# Antibody Fv designs against a bacterial DUF3842 family protein

Target, a bacterial DUF3842 family protein: MNIGVIDGMGGGLGSQIIESLKKEIDDSVKIIALGVNSGATMNMIRAGAHKGATGENAIKVSVGDLDIITGPLGIIIPNSMMGEITPGVAEAVASCRGKKFLLCINQPHVELIDVENKPVSVLIKELVQRIKDYIKSKTC

Starting Fv, numbered sequentially along each chain: VH: EVQLVESGGGLVQPGGSLRLSCAASGFTFSDSEIHWVRQAPGKGLEWVAYIDLVYGVTYYADSVKGRFTISADTSKNTAYLQMNSLRAEDTAVYYCARDDAYSWSFDLDYWGQGTLVTVSS VL: DIQMTQSPSSLSASVGDRVTITCRASQSIGSDLAWYQQKPGKAPKLLIYSASSLQSGVPSRFSGSRSGTDFTLTISSLQPEDFATYYCQQALPKPLTFGQGTKVEIK

Predicted structure:
Amino acid sequence: MNIGVIDGMGGGLGSQIIESLKKEIDDSVKIIALGVNSGATMNMIRAGAHKGATGENAIKVSVGDLDIITGPLGIIIPNSMMGEITPGVAEAVASCRGKKFLLCINQPHVELIDVENKPVSVLIKELVQRIKDYIKSKTC
Amino acid sequence: EVQLVESGGGLVQPGGSLRLSCAASGFTFSDSEIHWVRQAPGKGLEWVAYIDLVYGVTYYADSVKGRFTISADTSKNTAYLQMNSLRAEDTAVYYCARDDAYSWSFDLDYWGQGTLVTVSS
Amino acid sequence: DIQMTQSPSSLSASVGDRVTITCRASQSIGSDLAWYQQKPGKAPKLLIYSASSLQSGVPSRFSGSRSGTDFTLTISSLQPEDFATYYCQQALPKPLTFGQGTKVEIK
């Protein structure tokens, strides 16, 4: 079971997701850090990811290996994160076979209707619980 | 030809310190992951620590955390294991090993010859 | 931590014998398991990675297989140079863990 955590910028949200996953998910589940820049990848590995890779081509190739994909909503929105999420990355992530569990964080020029605004810490707890339930449903 | 050569082993008293070196050649050291694995006399293998040289990230076994520090000097193609507050149970042959950088799993494809550390009064 | 339970701890065999060594993971590790050979006074040598993939330069008489959390190393026709200790290793998240080893001795 491979979980890919995809993030840009400083990797802060991805790192928080990984820290929570490491507390709640079985150690046998592989957590792969996929940063759009090397700083994001480094911070996510420091947070507990198993291994990582950096950049558009690495992400595009690696998403085929993933059963679960998680990170901020922007990873499937072209030109998000100040342009760090290229159209190619967004397409590859959105189109891959892995199930996406994405944080609904405010994005420029995007409004999600009927979504309750919650603190990031609450969203991450809910995200991790949904991932736990999904893993359990696939291993039984 | 991939080679890893450990050095710096020896006899040390309990509570003492020792620094092991792992000199690497035949591959791109700065793109690699280097592990330390130890083997107590007549015993099995125990993983100790690793360093990811691309991202500068380190991890340690609970038995050595806080006492051992893994580091590297990419200009010298050398990894290090600084061992402090040594205990009798740290007595072992210490191997350095390379992890395959293109795998999502930890497969130690090349190993050094080992260096013996003896912690005794 | 993932425990690897290896069996048998030792075995005696003759040249030409088929030898089977098993390793069980305490929880699912997929196919992320490696096998190593260690001769006395020497470092371990990688034989099998990803449960069944043969490392370059390893003779084809070595093979690996997986059934759930049970992993098997098979030597189809034991040779004189195969008398050694064999270790499995889970290749998943840290800490990395090894089986206790299986010593293969001449009968």

All structures and binding effects described here are computed predictions rather than measurements.

## 1. Heavy Y50L/light L92H

Heavy Y50L/light L92H is predicted to bind worse than its parent, the starting Fv. In the parent, heavy Tyr50 only grazes target His50, while light Leu92 rests against target Ser28 and Lys30. The variant cannot be placed reliably, so its contacts are unknown and neither mutation can be singled out.

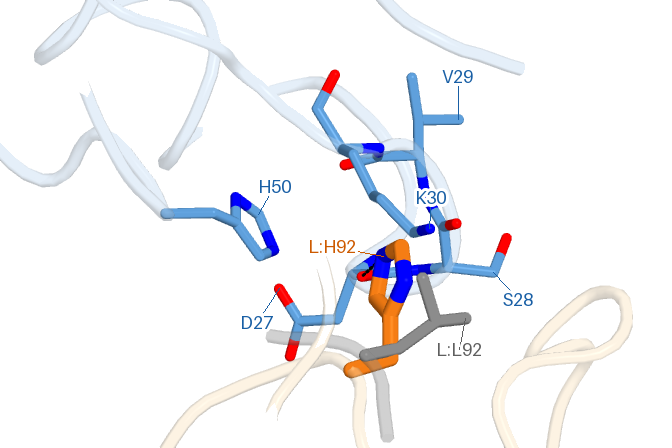
Light L92H near target Ser28, Lys30 and His50, with the old side chain gray, the new one orange and target residues blue. Dashes in these pictures mark polar contacts in a single prediction; only those that persist from model to model count as bonds in the text.

## 2. Heavy S105T

Heavy S105T underperforms in silico. Ser105, in CDR-H3, hydrogen-bonds to target Lys51 through its backbone, which threonine could also do. The variant's binding mode is uncertain, leaving the result unexplained.

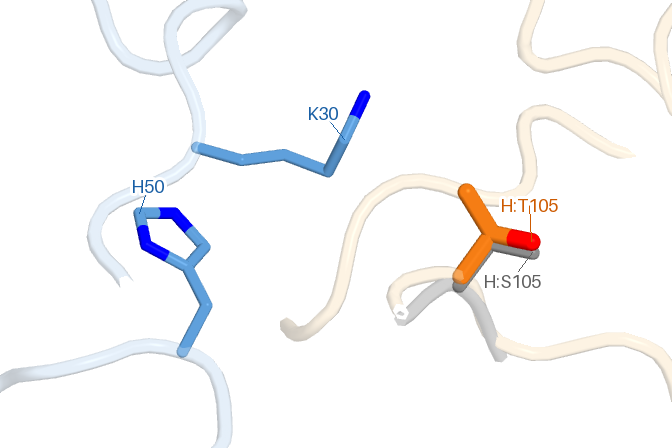
Heavy S105T with target Lys30 and His50.

## 3. Light P93E

Light P93E gives a predicted gain and becomes the parent. In CDR-L3, Pro93 lies against target Asp27, whereas Glu93 hydrogen-bonds to target His50, a plausible partner for a carboxylate. Heavy Trp104 gains contacts with target Lys30 and Ser62, and light Gln27 bonds to target Ser28. Heavy Tyr59 and light Lys94 lose hydrogen bonds to the target backbone, so the benefit may reflect a wider resettling.

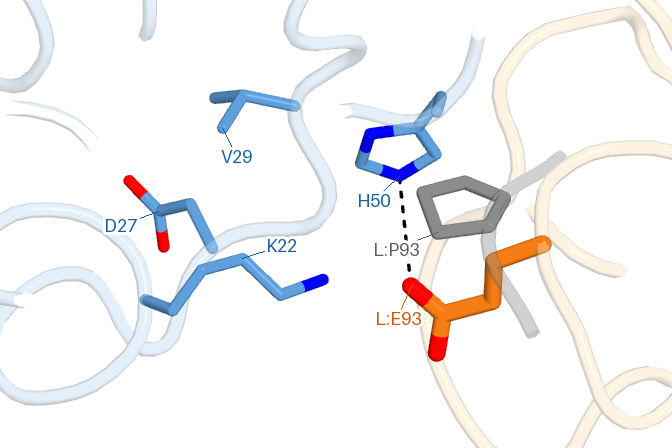
Light P93E among target Lys22, Asp27, Val29 and His50.

## 4. Heavy S105I

Heavy S105I is predicted to be deleterious. Ile105 keeps the backbone bond to target Lys51, but heavy Ser103 loses its own, and heavy Trp104 loses its interactions with target Ser62 and Asp65. Although heavy Glu33 gains packing against that lysine, the bulkier side chain appears to disturb its neighbours in the loop.

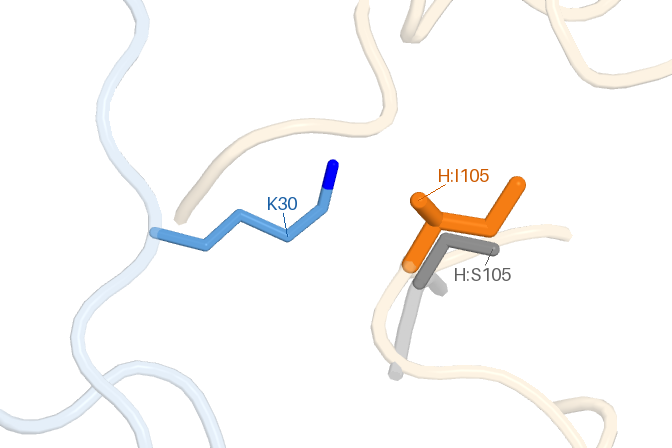
Heavy S105I beside target Lys30.

## 5. Heavy Y55R/S105A

Heavy Y55R/S105A is expected to be a much weaker binder. Tyr55, in CDR-H2, covers Ser38, Thr41, Met42 and Ile45 on a target helix and hydrogen-bonds to target Thr54. A flexible, charged arginine probably suits this uncharged patch poorly. However, no dependable pose emerges, and heavy Ala105 may contribute.

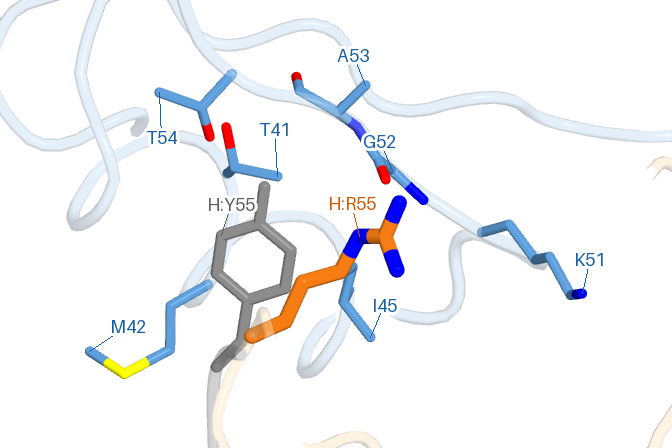
Heavy Y55R, laid onto the parent's pose, near target Thr41, Met42, Ile45 and Thr54.

## 6. Heavy D99N/light L92F

Heavy D99N/light L92F outperforms the parent in silico and replaces it. Heavy Asn99 trades a salt bridge with target Lys51 for a hydrogen bond, while heavy Glu33 still pairs with that charge. The larger light Phe92 keeps leucine's contacts with target Ser28 and Lys30 and also reaches Val29. Heavy Trp104 now lies against target Asn2 and Asp65, giving up its contact with Lys51 and its hydrogen bond to Asp65. Broader packing by the phenyl ring may help, but the pair does not separate the two effects.

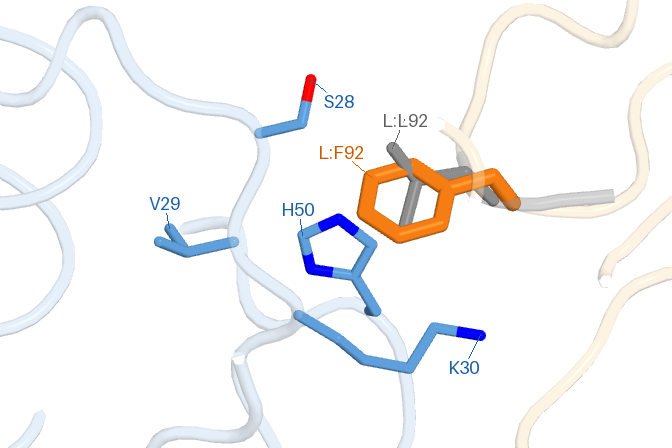
Light L92F against target Ser28, Val29, Lys30 and His50.

## 7. Heavy S105T

On this parent, heavy S105T is predicted to be neutral, and serine stays. Thr105 preserves the backbone bond to target Lys51 and adds nothing. The contrast with design 2 suggests that its effect depends on the surrounding sequence or on uncertainty in the earlier model.

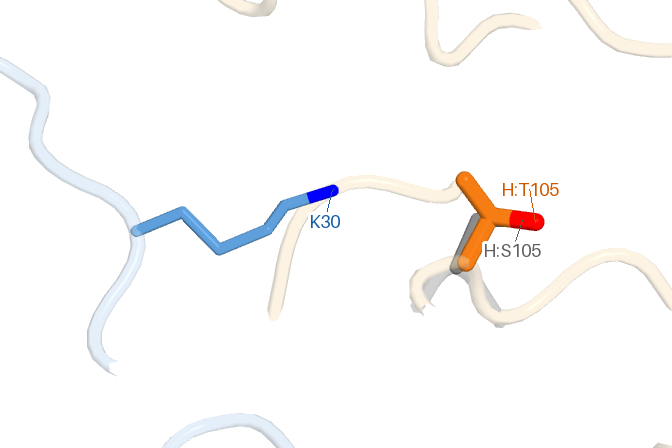
Heavy S105T next to target Lys30.

## 8. Heavy D52N/Y102D

Heavy D52N/Y102D is expected to be a stronger binder, and both mutations are carried forward. Asp52, in CDR-H2, only brushes target Ile45, and Asn52 has no persistent contact. Neither tyrosine nor aspartate at 102, in CDR-H3, engages the target consistently. The contacts do not explain the gain.

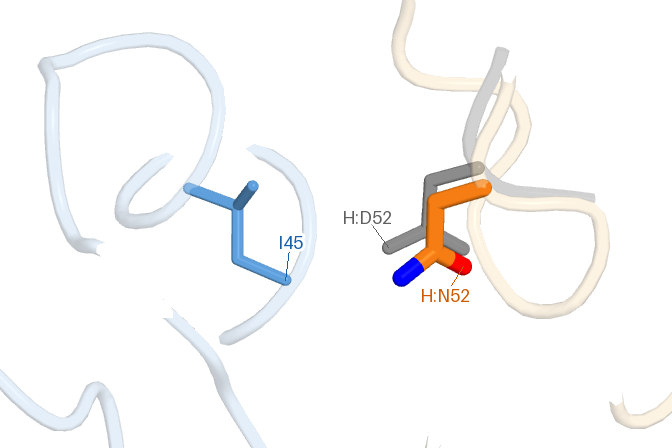
Heavy D52N near target Ile45.

## 9. Light F92A

Light F92A produces a large predicted loss. Where phenylalanine spans target Ser28, Val29 and Lys30, alanine scarcely reaches Lys30 and His50. Light Glu93 also ends up near the like-charged target Asp27, and heavy Ser105 loses its bond to target Lys51. The ring probably both fills space and steadies the surrounding interface.

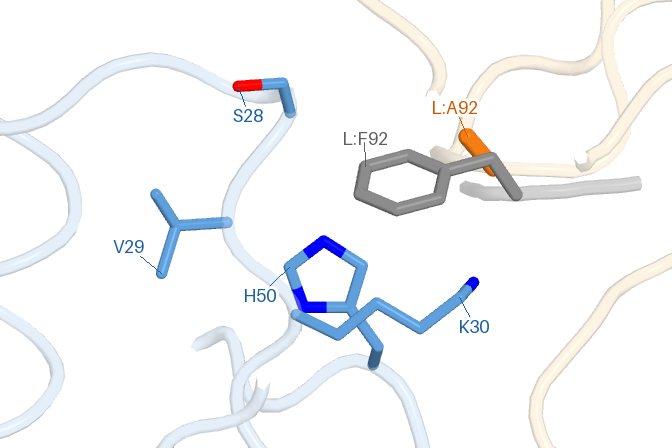
Light F92A with target Ser28, Val29, Lys30 and His50.

## 10. Heavy W104M

Heavy W104M is predicted to bind worse. The CDR-H3 tryptophan lies across target Asn2, Ile32, Ser62, Asp65 and Leu66. Methionine retains only the Ile32 contact and the backbone bond to target Lys30, and heavy Asp100 loses its bond to target Lys51. A slender hydrophobic chain apparently cannot replace the broad indole.

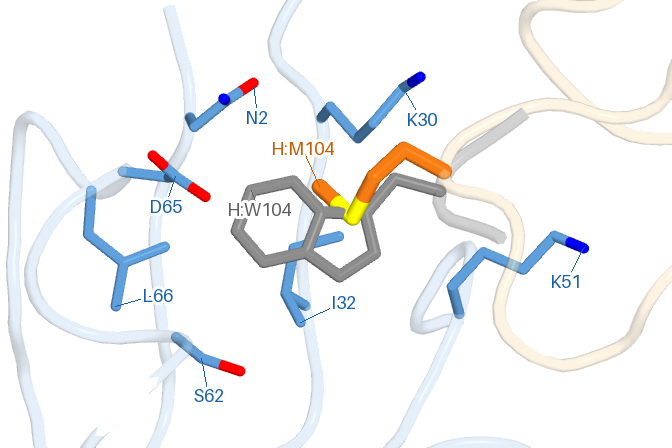
Heavy W104M among target Asn2, Lys30, Ile32, Ser62, Asp65 and Leu66.

## 11. Heavy F106S/light D32S

Heavy F106S/light D32S underperforms markedly in silico. In the parent, heavy Phe106 sits against target His50 and Lys51, and light Asp32 forms a salt bridge with target Lys30. Serine offers neither the aromatic surface nor the charge. Either removal could matter, and the variant has no reliable pose to inspect.

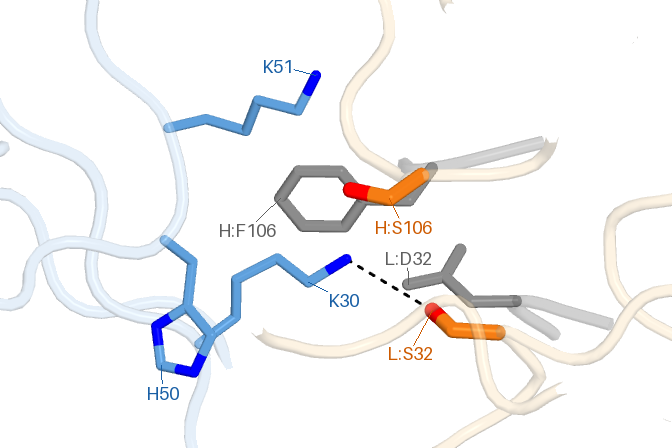
Heavy F106S/light D32S with target Lys30, His50 and Lys51.

## 12. Heavy Y55D/V57P

Heavy Y55D/V57P is predicted to be strongly deleterious. Tyr55 and Val57 together cover the target helix, with the valine against Ile45 and Arg46. Aspartate would bring a charge to the patch around target Met42, and proline could distort CDR-H2. These remain inferences, since the placement is uncertain and the mutations come together.

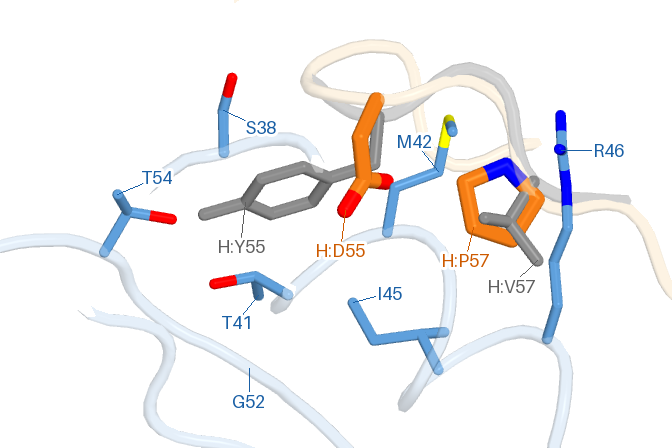
Heavy Y55D/V57P, laid onto the parent's pose, near target Met42, Ile45, Arg46 and Thr54.

## 13. Light F92I

Light F92I results in a predicted loss. Isoleucine still meets target Ser28 and Lys30 but misses Val29. Light Glu93 approaches the like-charged target Asp27 and settles against target His50, with which heavy Phe106 loses contact. A new bond from light Gln27 to target Asp26 does not appear to compensate. Isoleucine costs less than alanine, consistent with a need for bulk.

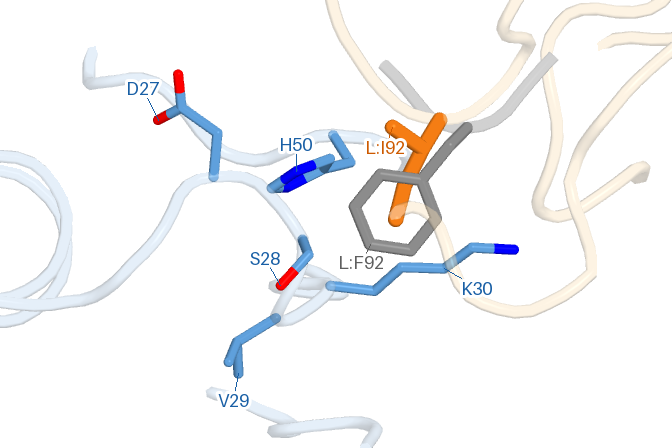
Light F92I among target Asp27, Ser28, Val29, Lys30 and His50.

## 14. Heavy N99D/light F92L

Heavy N99D/light F92L, which reverses design 6, is expected to be a weaker binder. Heavy Asp99 regains its salt bridge with target Lys51, and heavy Trp104 again touches that lysine and bonds to target Asp65. However, heavy Asp100 and Ser103 lose their backbone bonds to the lysine, and heavy Val57 leaves target Arg46. Light Leu92 contacts target Lys30 and His50 but neither Ser28 nor Val29. The result fits a preference for phenylalanine, without isolating heavy position 99.

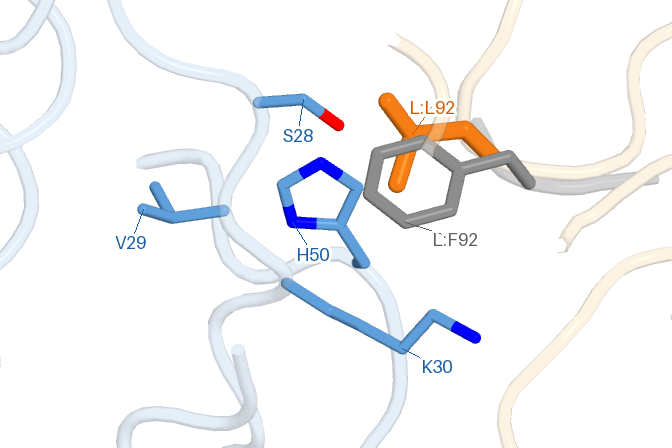
Light F92L with target Ser28, Val29, Lys30 and His50.

## 15. Heavy N99E/light S28Y

Heavy N99E/light S28Y is predicted to bind far worse. Heavy Glu99 forms a salt bridge with target Lys51, but heavy Glu33 loses its own, so one ion pair merely replaces another. Light Tyr28, in CDR-L1, leans on target Ser28 instead of making serine's backbone hydrogen bond. Heavy Trp104 shifts from target Asn2 toward Lys51, and heavy Val57 leaves target Arg46. Either mutation may be responsible.

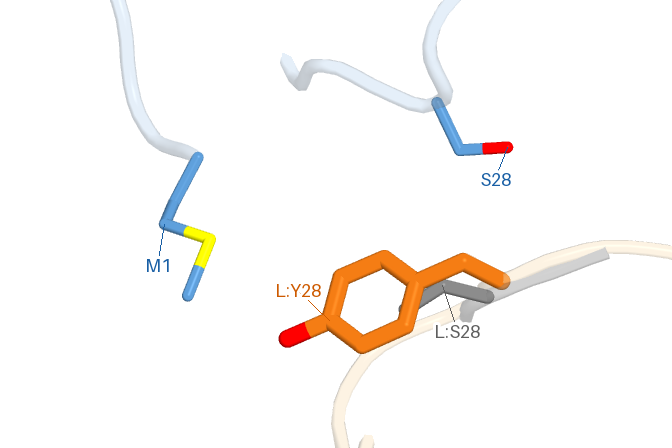
Light S28Y near target Met1 and Ser28.

## 16. Light E93D

Light E93D leaves predicted binding about the same, and the parent is retained. Asp93 keeps the hydrogen bond to target His50, lies against it and adds a salt bridge with target Lys22. The extra contacts bring no evident benefit, suggesting that either carboxylate serves here.

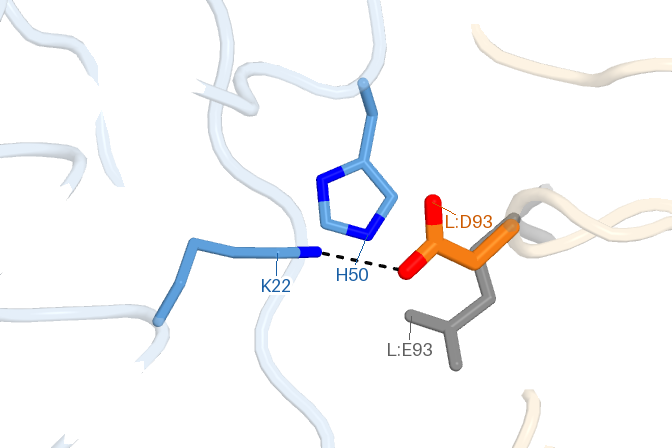
Light E93D with target Lys22 and His50.

## Final design and target preferences

The best design is design 8, carrying heavy D52N/D99N/Y102D and light L92F/P93E. Its interface is confidently modelled, and it is predicted to bind far better than the starting Fv.

Final sequence: VH: EVQLVESGGGLVQPGGSLRLSCAASGFTFSDSEIHWVRQAPGKGLEWVAYINLVYGVTYYADSVKGRFTISADTSKNTAYLQMNSLRAEDTAVYYCARNDADSWSFDLDYWGQGTLVTVSS VL: DIQMTQSPSSLSASVGDRVTITCRASQSIGSDLAWYQQKPGKAPKLLIYSASSLQSGVPSRFSGSRSGTDFTLTISSLQPEDFATYYCQQAFEKPLTFGQGTKVEIK

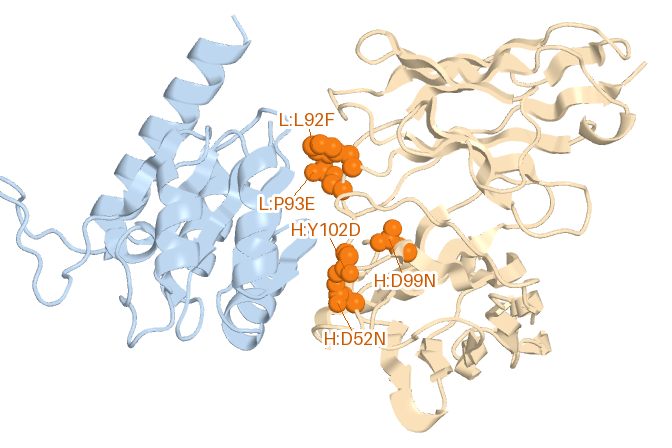
The final complex, with the target pale blue, the binder pale orange and side chains that differ from the start as orange spheres.

The predictions favor broad aromatic side chains. The clearest cases, supported by single mutations, are light Phe92 over target Ser28 to Lys30 and heavy Trp104 across the surface around target Ile32. Heavy Tyr55 and Val57 on the target helix, and heavy Phe106 at target His50 and Lys51, also appear worth keeping, although they are only changed in double mutants.

Among polar contacts, the models favor surrounding target Lys51 with heavy Glu33, a neutral Asn99 and the CDR-H3 backbone, and pairing target Lys30 with light Asp32. Light 93 suits either acidic residue, facing target His50, and heavy 105 is best left as serine. Heavy Asn52 and Asp102 are favored as a pair, for reasons the contacts do not reveal.

The predictions argue against shrinking the aromatics or placing a bulky branched residue at heavy 105. More tentatively, they disfavor a charge at heavy 55 or an acid at heavy 99, where a salt bridge comes with the loss of other contacts to target Lys51.